# Designing a nanobody against a cupin domain-containing protein

Target, a cupin domain-containing protein from Pseudomonadota: MFSQYDPKKVEWRRVTDPSCTAFHVEFDYSLLGYDLPSQRLDMMLRYVNQGHCRRHRHRASTMTLVLEGEQHLDEFQPGGTTKRIVRKAGDYAIAPVDALPHDEWGGENGGTVIYSLHAPDGIIFEYFNEDMTETWTTSIEEFVASWEKGSVYGWQPEAAGRRNVRAGPRPVTGGARNSPGPVRPG

Starting nanobody, numbered sequentially rather than by an antibody scheme: QVKLEESGGGLVQAGRSLRLSCAASEHNEDFFLIGWFRQAPGKERESVAVIRNLIDRVSYADSVKGRFTISRDNAKKTLYLQMNSLKPEDTAVYYCAALGDIFGPIYSWGQGTQVTVSS

Predicted complex (target, then binder):
Amino acid sequence: MFSQYDPKKVEWRRVTDPSCTAFHVEFDYSLLGYDLPSQRLDMMLRYVNQGHCRRHRHRASTMTLVLEGEQHLDEFQPGGTTKRIVRKAGDYAIAPVDALPHDEWGGENGGTVIYSLHAPDGIIFEYFNEDMTETWTTSIEEFVASWEKGSVYGWQPEAAGRRNVRAGPRPVTGGARNSPGPVRPG
Amino acid sequence: QVKLEESGGGLVQAGRSLRLSCAASEHNEDFFLIGWFRQAPGKERESVAVIRNLIDRVSYADSVKGRFTISRDNAKKTLYLQMNSLKPEDTAVYYCAALGDIFGPIYSWGQGTQVTVSS
């Protein structure tokens, strides 16, 4: 957790996906902090260039605070309709585990949100293929490992249309431990 | 685009073994997830064996546990599926698939390789 929000001091990493045909995938994210024993992870998202996250649902209980601009959600309802949710700077929301699937972006003008996630089973997000017949989950442990390794996943430069980004030191040491996940002998 | 190419399928008698290979255009450990899936005629595609690279975790479908083993050779960019004690119900097209990031769907599927197990 930061004592004063300054977007110039956030380590942003860009995700794009030129292979997605349903909509333009582009956003920034940052890991703020985590605690594996309590199954908590705090992160930021920044919506840029009218880009979306990929379609997903939050498996974790999620607190959202909109820091700048707007967050737009198209939430898929039982029965096939969608519900538009728009949150503006200063808005707070909390959702329980296993929220409905949604499309997520910042609308025309973009926005920045902080998420605080609590995932009793360690699973934070569930993603869908285009026809929503297959799903995959992402855990806190995997999110942290991706961040710490300077990952070749998710923000791959040329294959994903991003500049090369190398892992740097972790931005936060308090509350988050540098103890890795399972270690394999080489 | 990541390219995946399966090989090693064929016709084999029940009780015998077969080894599938998947050649990838990128290093296997660079994917969030890489694994084997299969589709039998008239059925939906199912996960067979998957490696979650970021946490070094392997999972198997219950129907293949103890008989199938997934492995990889990172230097050769190759994923393997060792299939022992094959049964007629293992008859399917087997696909290699990779997922490139923690934020979404599979980047690539291979074209598939047919495995047919005769009694």
């Amino acid at each position: 957790m930061f004592s004063q929000y300054d977007p110039k001091k956030v380590e942003w990493r860009r995700v794009t996906d030129p292979s997605c045909t349903a909509f333009h995938v582009e956003f920034d994210y940052s890991l703020l902090g985590y605690d594996l024993p309590s199954q908590r992870l705090d992160m930021m998202l920044r919506y840029v260039n009218q880009g979306h996250c990929r379609r997903h649902r939050h498996r974790a209980s999620t607190m959202t605070l909109v820091l700048e601009g707007e967050q737009h959600l198209d939430e898929f309802q039982p029965g096939g309709t969608t519900k538009r949710i728009v949150r503006k700077a200063g808005d707070y929301a909390i959702a329980p585990v296993d929220a409905l699937p949604h499309d997520e972006w910042g609308g025309e003008n973009g926005g920045t949100v902080i998420y605080s996630l609590h995932a009793p089973d360690g699973i934070i997000f569930e993603y869908f293929n285009e026809d929503m017949t297959e799903t995959w989950t992402t855990s806190i442990e995997e999110f942290v490992a991706s961040w710490e390794k300077g990952s070749v996943y998710g923000w791959q430069p040329e294959a994903a249309g991003r500049r090369n980004v190398r892992a740097g030191p972790r931005p936060v040491t308090g509350g988050a431990r540098n103890s890795p996940g399972p270690v394999r002998p080489g | 685009q990541v390219k995946l190419e399966e090989s090693g399928g064929g016709l084999v008698q029940a009780g015998r073994s077969l080894r599938l290979s998947c050649a990838a255009s990128e290093h296997n450990e660079d994917f969030f997830l890489i694994g084997w899936f299969r589709q039998a005629p008239g059925k939906e595609r199912e996960s067979v064996a998957v490696i979650r690279n970021l946490i070094d975790r392997v999972s198997y479908a219950d129907s293949v546990k103890g008989r199938f083993t997934i492995s990889r050779d990172n230097a050769k960019k190759t994923l393997y599926l060792q299939m022992n004690s094959l049964k007629p119900e293992d008859t399917a097209v087997y696909y290699c698939a990779a997922l490139g990031d923690i934020f979404g769907p599979i980047y690539s599927w291979g074209q598939g390789t047919q495995v047919t197990v005769s009694s």

All structures and binding outcomes here are computed, not measured.

## CDR1 and CDR2

Is the starting nanobody's interaction with the target likely to be reinforced by F31N/R52S?

Prediction: No, it is likely undermined. In CDR2, R52 forms a salt bridge with target E142 and a hydrogen bond to the target's T137 backbone; serine reaches only E142. In CDR1, F31 grazes target Y153, while asparagine finds no steady partner. Losing arginine's charge and reach may be the cost, but neither substitution is tested alone. The starting design remains the incumbent, the best so far.

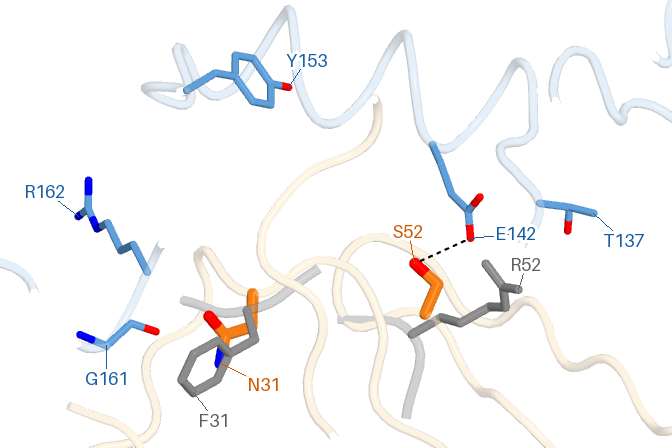
F31N/R52S with target T137, E142 and Y153, showing old side chains in gray, new ones in orange and target residues in blue. Here and below, any dashes link polar atoms that lie close in one sampled model; the text goes by what most predictions agree on, which may be fewer bonds.

## CDR3

Does the G104I/P105G design retain less affinity than the incumbent?

Prediction: No, it holds more. G104 only skims target R54 and Y127, whereas isoleucine rests against target D17. Replacing P105 gives up a contact with target W136 but brings a backbone hydrogen bond to D17. Added surface and a freer backbone could both help, so the credit is shared. This design becomes the incumbent.

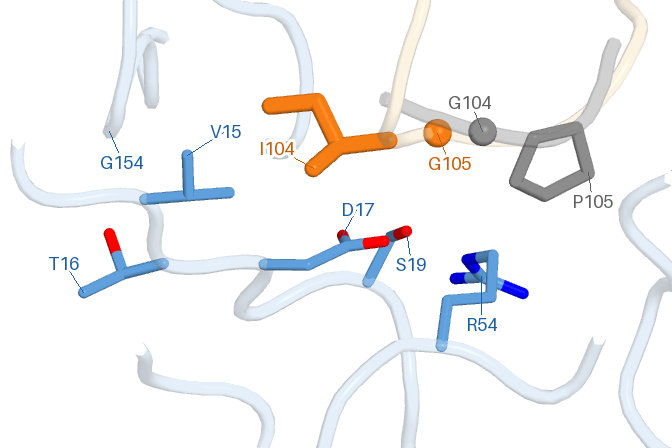
G104I/P105G with target D17, S19 and R54, the old binder laid onto the new pose.

Would leaving I106D off the panel mean missing a better binder?

Prediction: Yes, it binds better. I106 hardly reaches target S19 and R54. Aspartate forms a salt bridge with that arginine as the pose shifts, suggesting that negative charge suits this spot better than a little-used hydrophobic group. The substitution is carried forward.

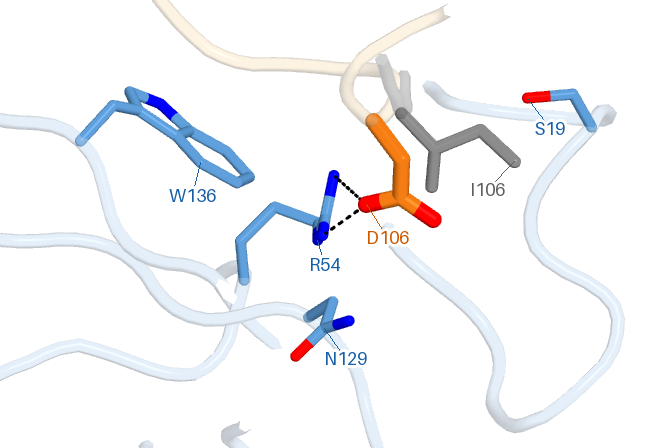
I106D with target S19 and R54.

## CDR1 and CDR2 at the target helix

With F32Y, does the nanobody become less sticky toward the target?

Prediction: No, it is about equally sticky. In CDR1, F32 lies against target E142. Tyrosine keeps that contact and adds hydrogen bonds to E142 and the target's T137 backbone. These may merely replace bonds to water, and the incumbent stands.

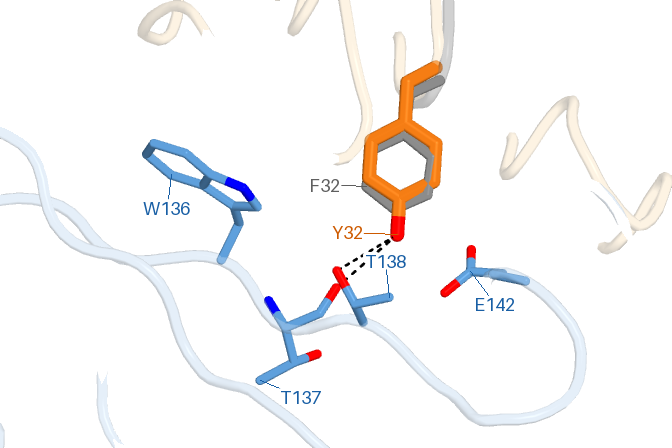
F32Y with target T137 and E142.

What happens to binding when the nanobody carries I55N?

Prediction: It probably deteriorates sharply. In CDR2, I55 nestles against target E141 and E142, while asparagine scarcely meets E141. The pose shifts, and the salt bridge from binder R57 to E141 disappears. Even glutamates offer nonpolar carbon atoms, which isoleucine likely covers better. The design is set aside.

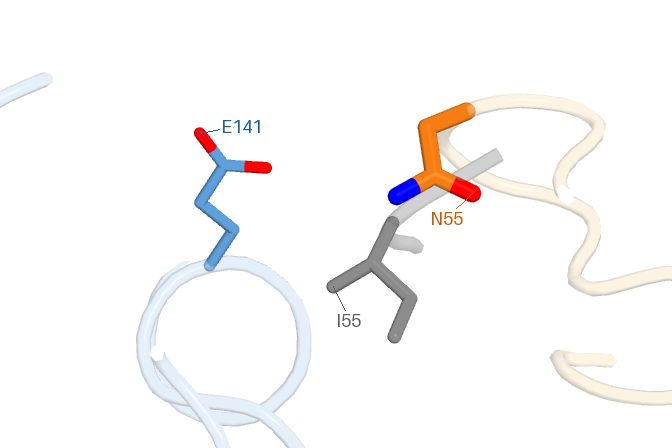
I55N with target E141, the old binder laid onto the new pose.

## CDR3 and CDR1 contacts

Does Y107F leave the nanobody's affinity intact?

Prediction: Yes, it is essentially intact. In CDR3, Y107 touches target E134 and W136; phenylalanine keeps only W136. The hydroxyl therefore seems dispensable, but removing it gains nothing and the incumbent stays.

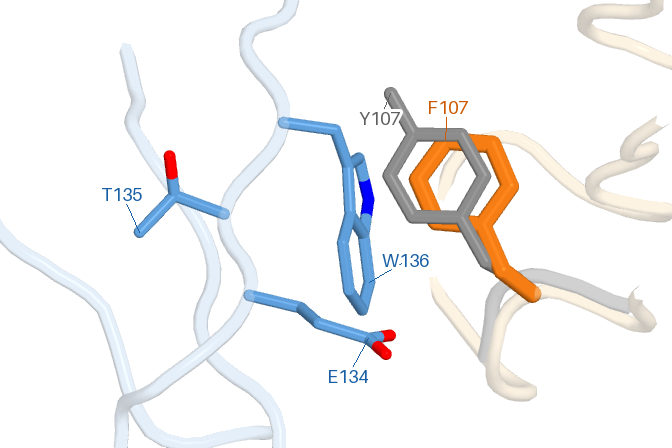
Y107F with target E134 and W136.

Is the interaction likely to be reinforced by D30F?

Prediction: No, it is likely left much as it is. In CDR1, D30 just brushes target Y153. Phenylalanine meets target S151, Y153 and R162, and the shifted pose brings other binder residues against target W155, while binder I102 loses target E142. The extra contacts yield no clear benefit, and D30 is retained.

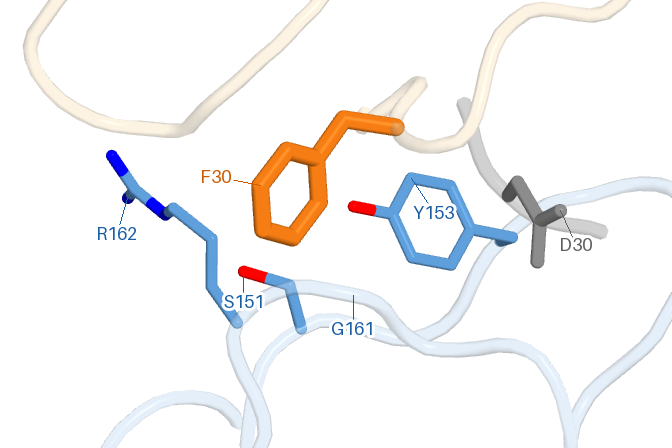
D30F with target S151, Y153 and R162, the old binder laid onto the new pose.

Does the I102W design retain less affinity than the incumbent?

Prediction: No, it retains about the same. In CDR3, I102 sits against target T138, E142 and S146. Tryptophan also reaches target Y127 and F143 and makes a backbone hydrogen bond to target W136. Neighboring binder F103 trades F143 for Y127, so the bulk may largely redistribute the packing. Isoleucine stays.

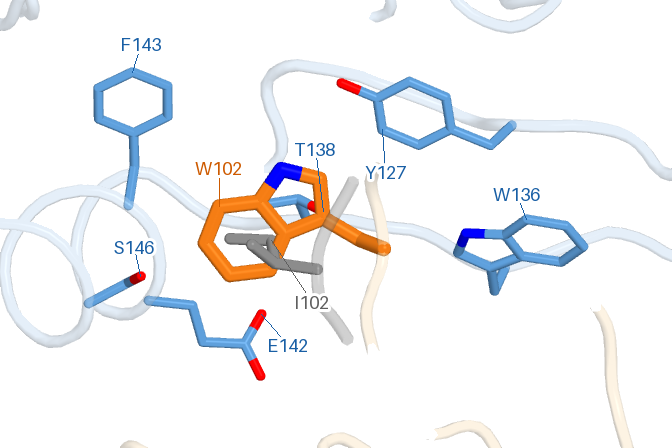
I102W with target Y127, W136, T138, E142, F143 and S146.

Would passing over G105Q mean missing a better binder?

Prediction: No, binding declines. The backbone of G105 hydrogen-bonds to target D17 and R54, and glutamine keeps only the D17 bond. Glycine's flexibility or small size may help CDR3 settle here, which would also fit the earlier gain when it replaced proline alongside G104I. The incumbent holds.

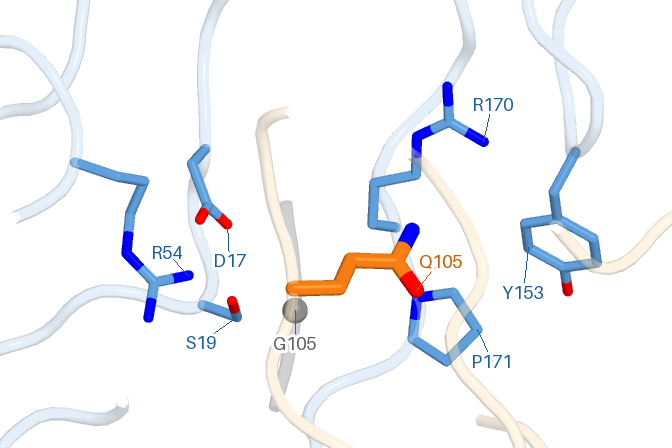
G105Q with target D17, S19 and R54.

With D30G, does the nanobody become less sticky toward the target?

Prediction: No, it is about as sticky as before. Aspartate has only a glancing contact with target Y153, and glycine is similarly marginal at Y153 and G154. Since phenylalanine also makes little difference, this CDR1 side chain appears to contribute little. The incumbent is unchanged.

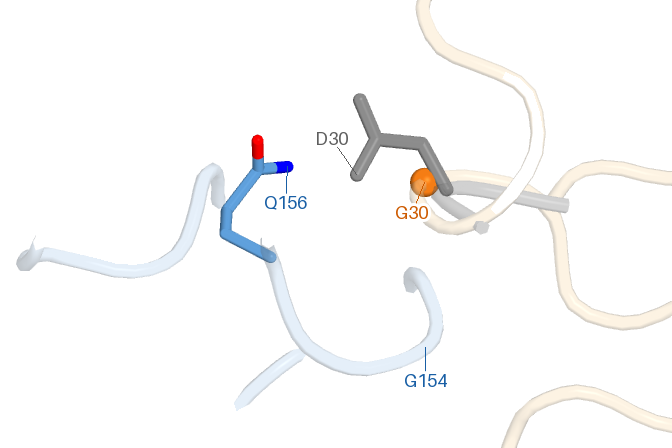
D30G with target G154 and Q156.

## The target helix and strands

What happens to binding when the nanobody carries I55M/Y107L?

Prediction: It probably falls steeply. Methionine, like I55, touches target E141 and E142. Leucine keeps Y107's contact with target W136 but loses E134, just as phenylalanine does. The contacts alone do not explain the drop. Losing isoleucine's branched shape, losing the aromatic ring, or both could be responsible, and neither substitution is kept.

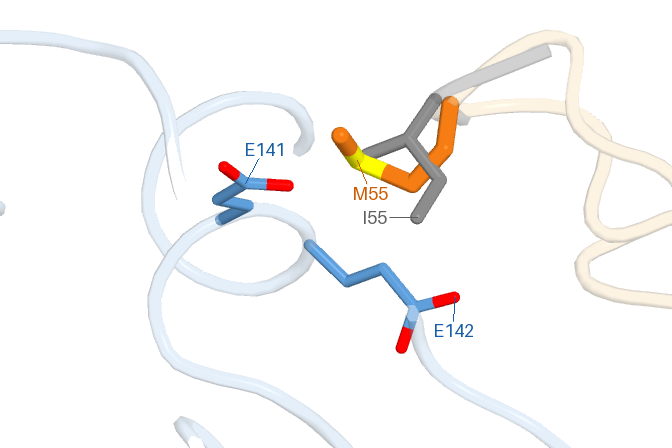
I55M with target E141 and E142, the old binder laid onto the new pose.

Does Y107W leave the nanobody's affinity intact?

Prediction: Affinity actually increases. Tryptophan gives up tyrosine's contact with target E134 but stays against target W136, where a broader ring may fit better than tyrosine or phenylalanine. As the pose shifts, binder R52 gains another hydrogen bond to target T137, binder F103 reaches target F125, and framework E44 meets target T133. The gain comes even though binder G105 and D106 lose their bonds to target R54. This design is the new incumbent.

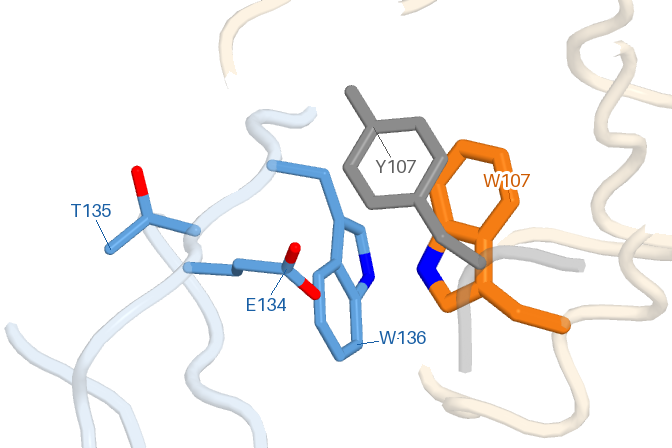
Y107W with target E134, T135 and W136.

Is the interaction likely to be reinforced by F103R?

Prediction: No, it is likely badly undermined. In CDR3, F103 sits among target V15, F27, Y29, F125 and F143, a largely aromatic pocket. Arginine keeps only V15 of these, and the nanobody takes a different pose, with new hydrogen bonds to target R54, V152 and Y153. A charged group is presumably a poor replacement for a ring in this pocket, so phenylalanine remains.

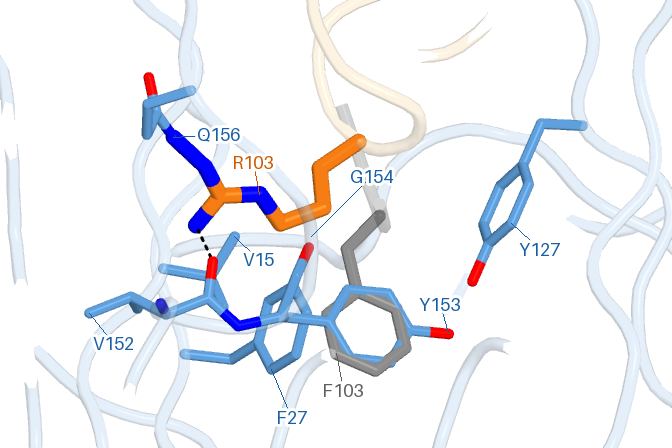
F103R with target V15, F27, V152 and Y153.

## CDR1 and CDR2 side chains

Does the E26D design retain less affinity than the incumbent?

Prediction: No, it retains roughly the same. Neither acid makes steady contact with the target from this CDR1 position, which likely explains the indifference. A shift in pose brings binder A24 to target W155 and binder D30 to target S151 and Y153, without clear benefit. E26 stays.

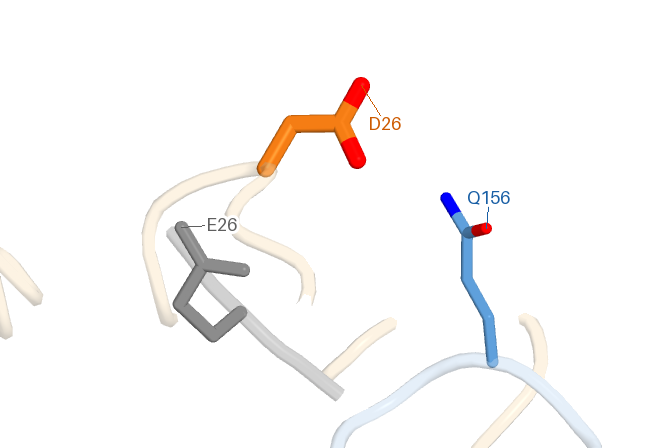
E26D with target Q156, the old binder laid onto the new pose.

Would leaving out L54I mean missing a better binder?

Prediction: No, binding weakens. In CDR2, L54 lies along target E142, A145 and S146. Isoleucine keeps all three and adds target K149, including a backbone hydrogen bond, while binder E44 loses target T133. These contacts give no clear reason for the decline, though branching nearer the backbone might suit the loop less well. Leucine is retained.

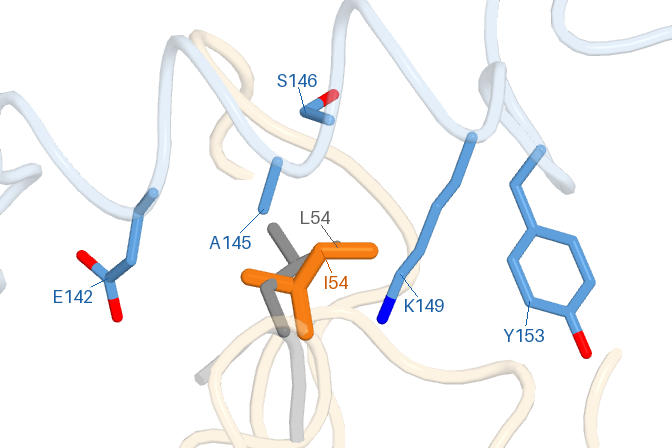
L54I with target E142, A145, S146 and K149.

## The whole interface

The best design overall carries G104I/P105G/I106D/Y107W, all in CDR3. It is predicted to bind far better than the starting nanobody, and its interface is modelled with confidence.

Final sequence: QVKLEESGGGLVQAGRSLRLSCAASEHNEDFFLIGWFRQAPGKERESVAVIRNLIDRVSYADSVKGRFTISRDNAKKTLYLQMNSLKPEDTAVYYCAALGDIFIGDWSWGQGTQVTVSS

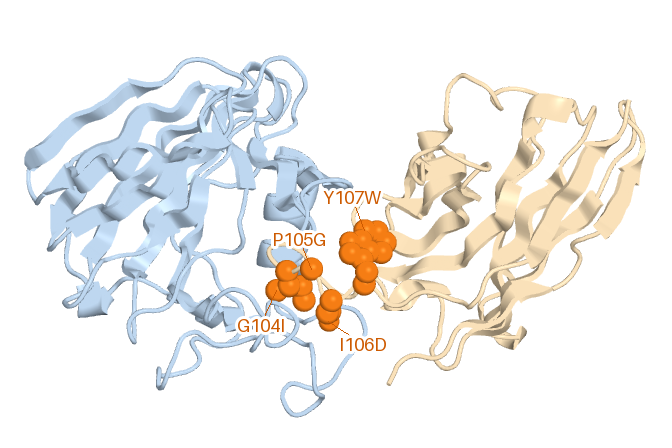
The final complex, with the target in pale blue, the nanobody in pale orange and side chains that differ from the start as orange spheres.

What does this target want from a binder?

The predictions favor a CDR3 with phenylalanine at 103 for the target's aromatic pocket and tryptophan at 107 against target W136. Between them, they favor isoleucine at 104 and glycine at 105, introduced together and both meeting target D17. They also prefer aspartate to isoleucine at 106, although in the final model it contacts target S19 and no longer bridges to R54.

Along the target helix, the predictions favor keeping CDR2's L54 and I55 as nonpolar contacts. They are flanked by R52 and R57, whose positive charges pair with target E142 and E141, though neither arginine is tested alone.

Substitutions to avoid, on these predictions, are above all F103R, I55N and the I55M/Y107L pair, followed by G105Q, L54I and the F31N/R52S pair. The changes tried at binder positions 26, 30, 32 and 102 leave predicted binding about level, so extra contacts alone are no reason to expect a better design.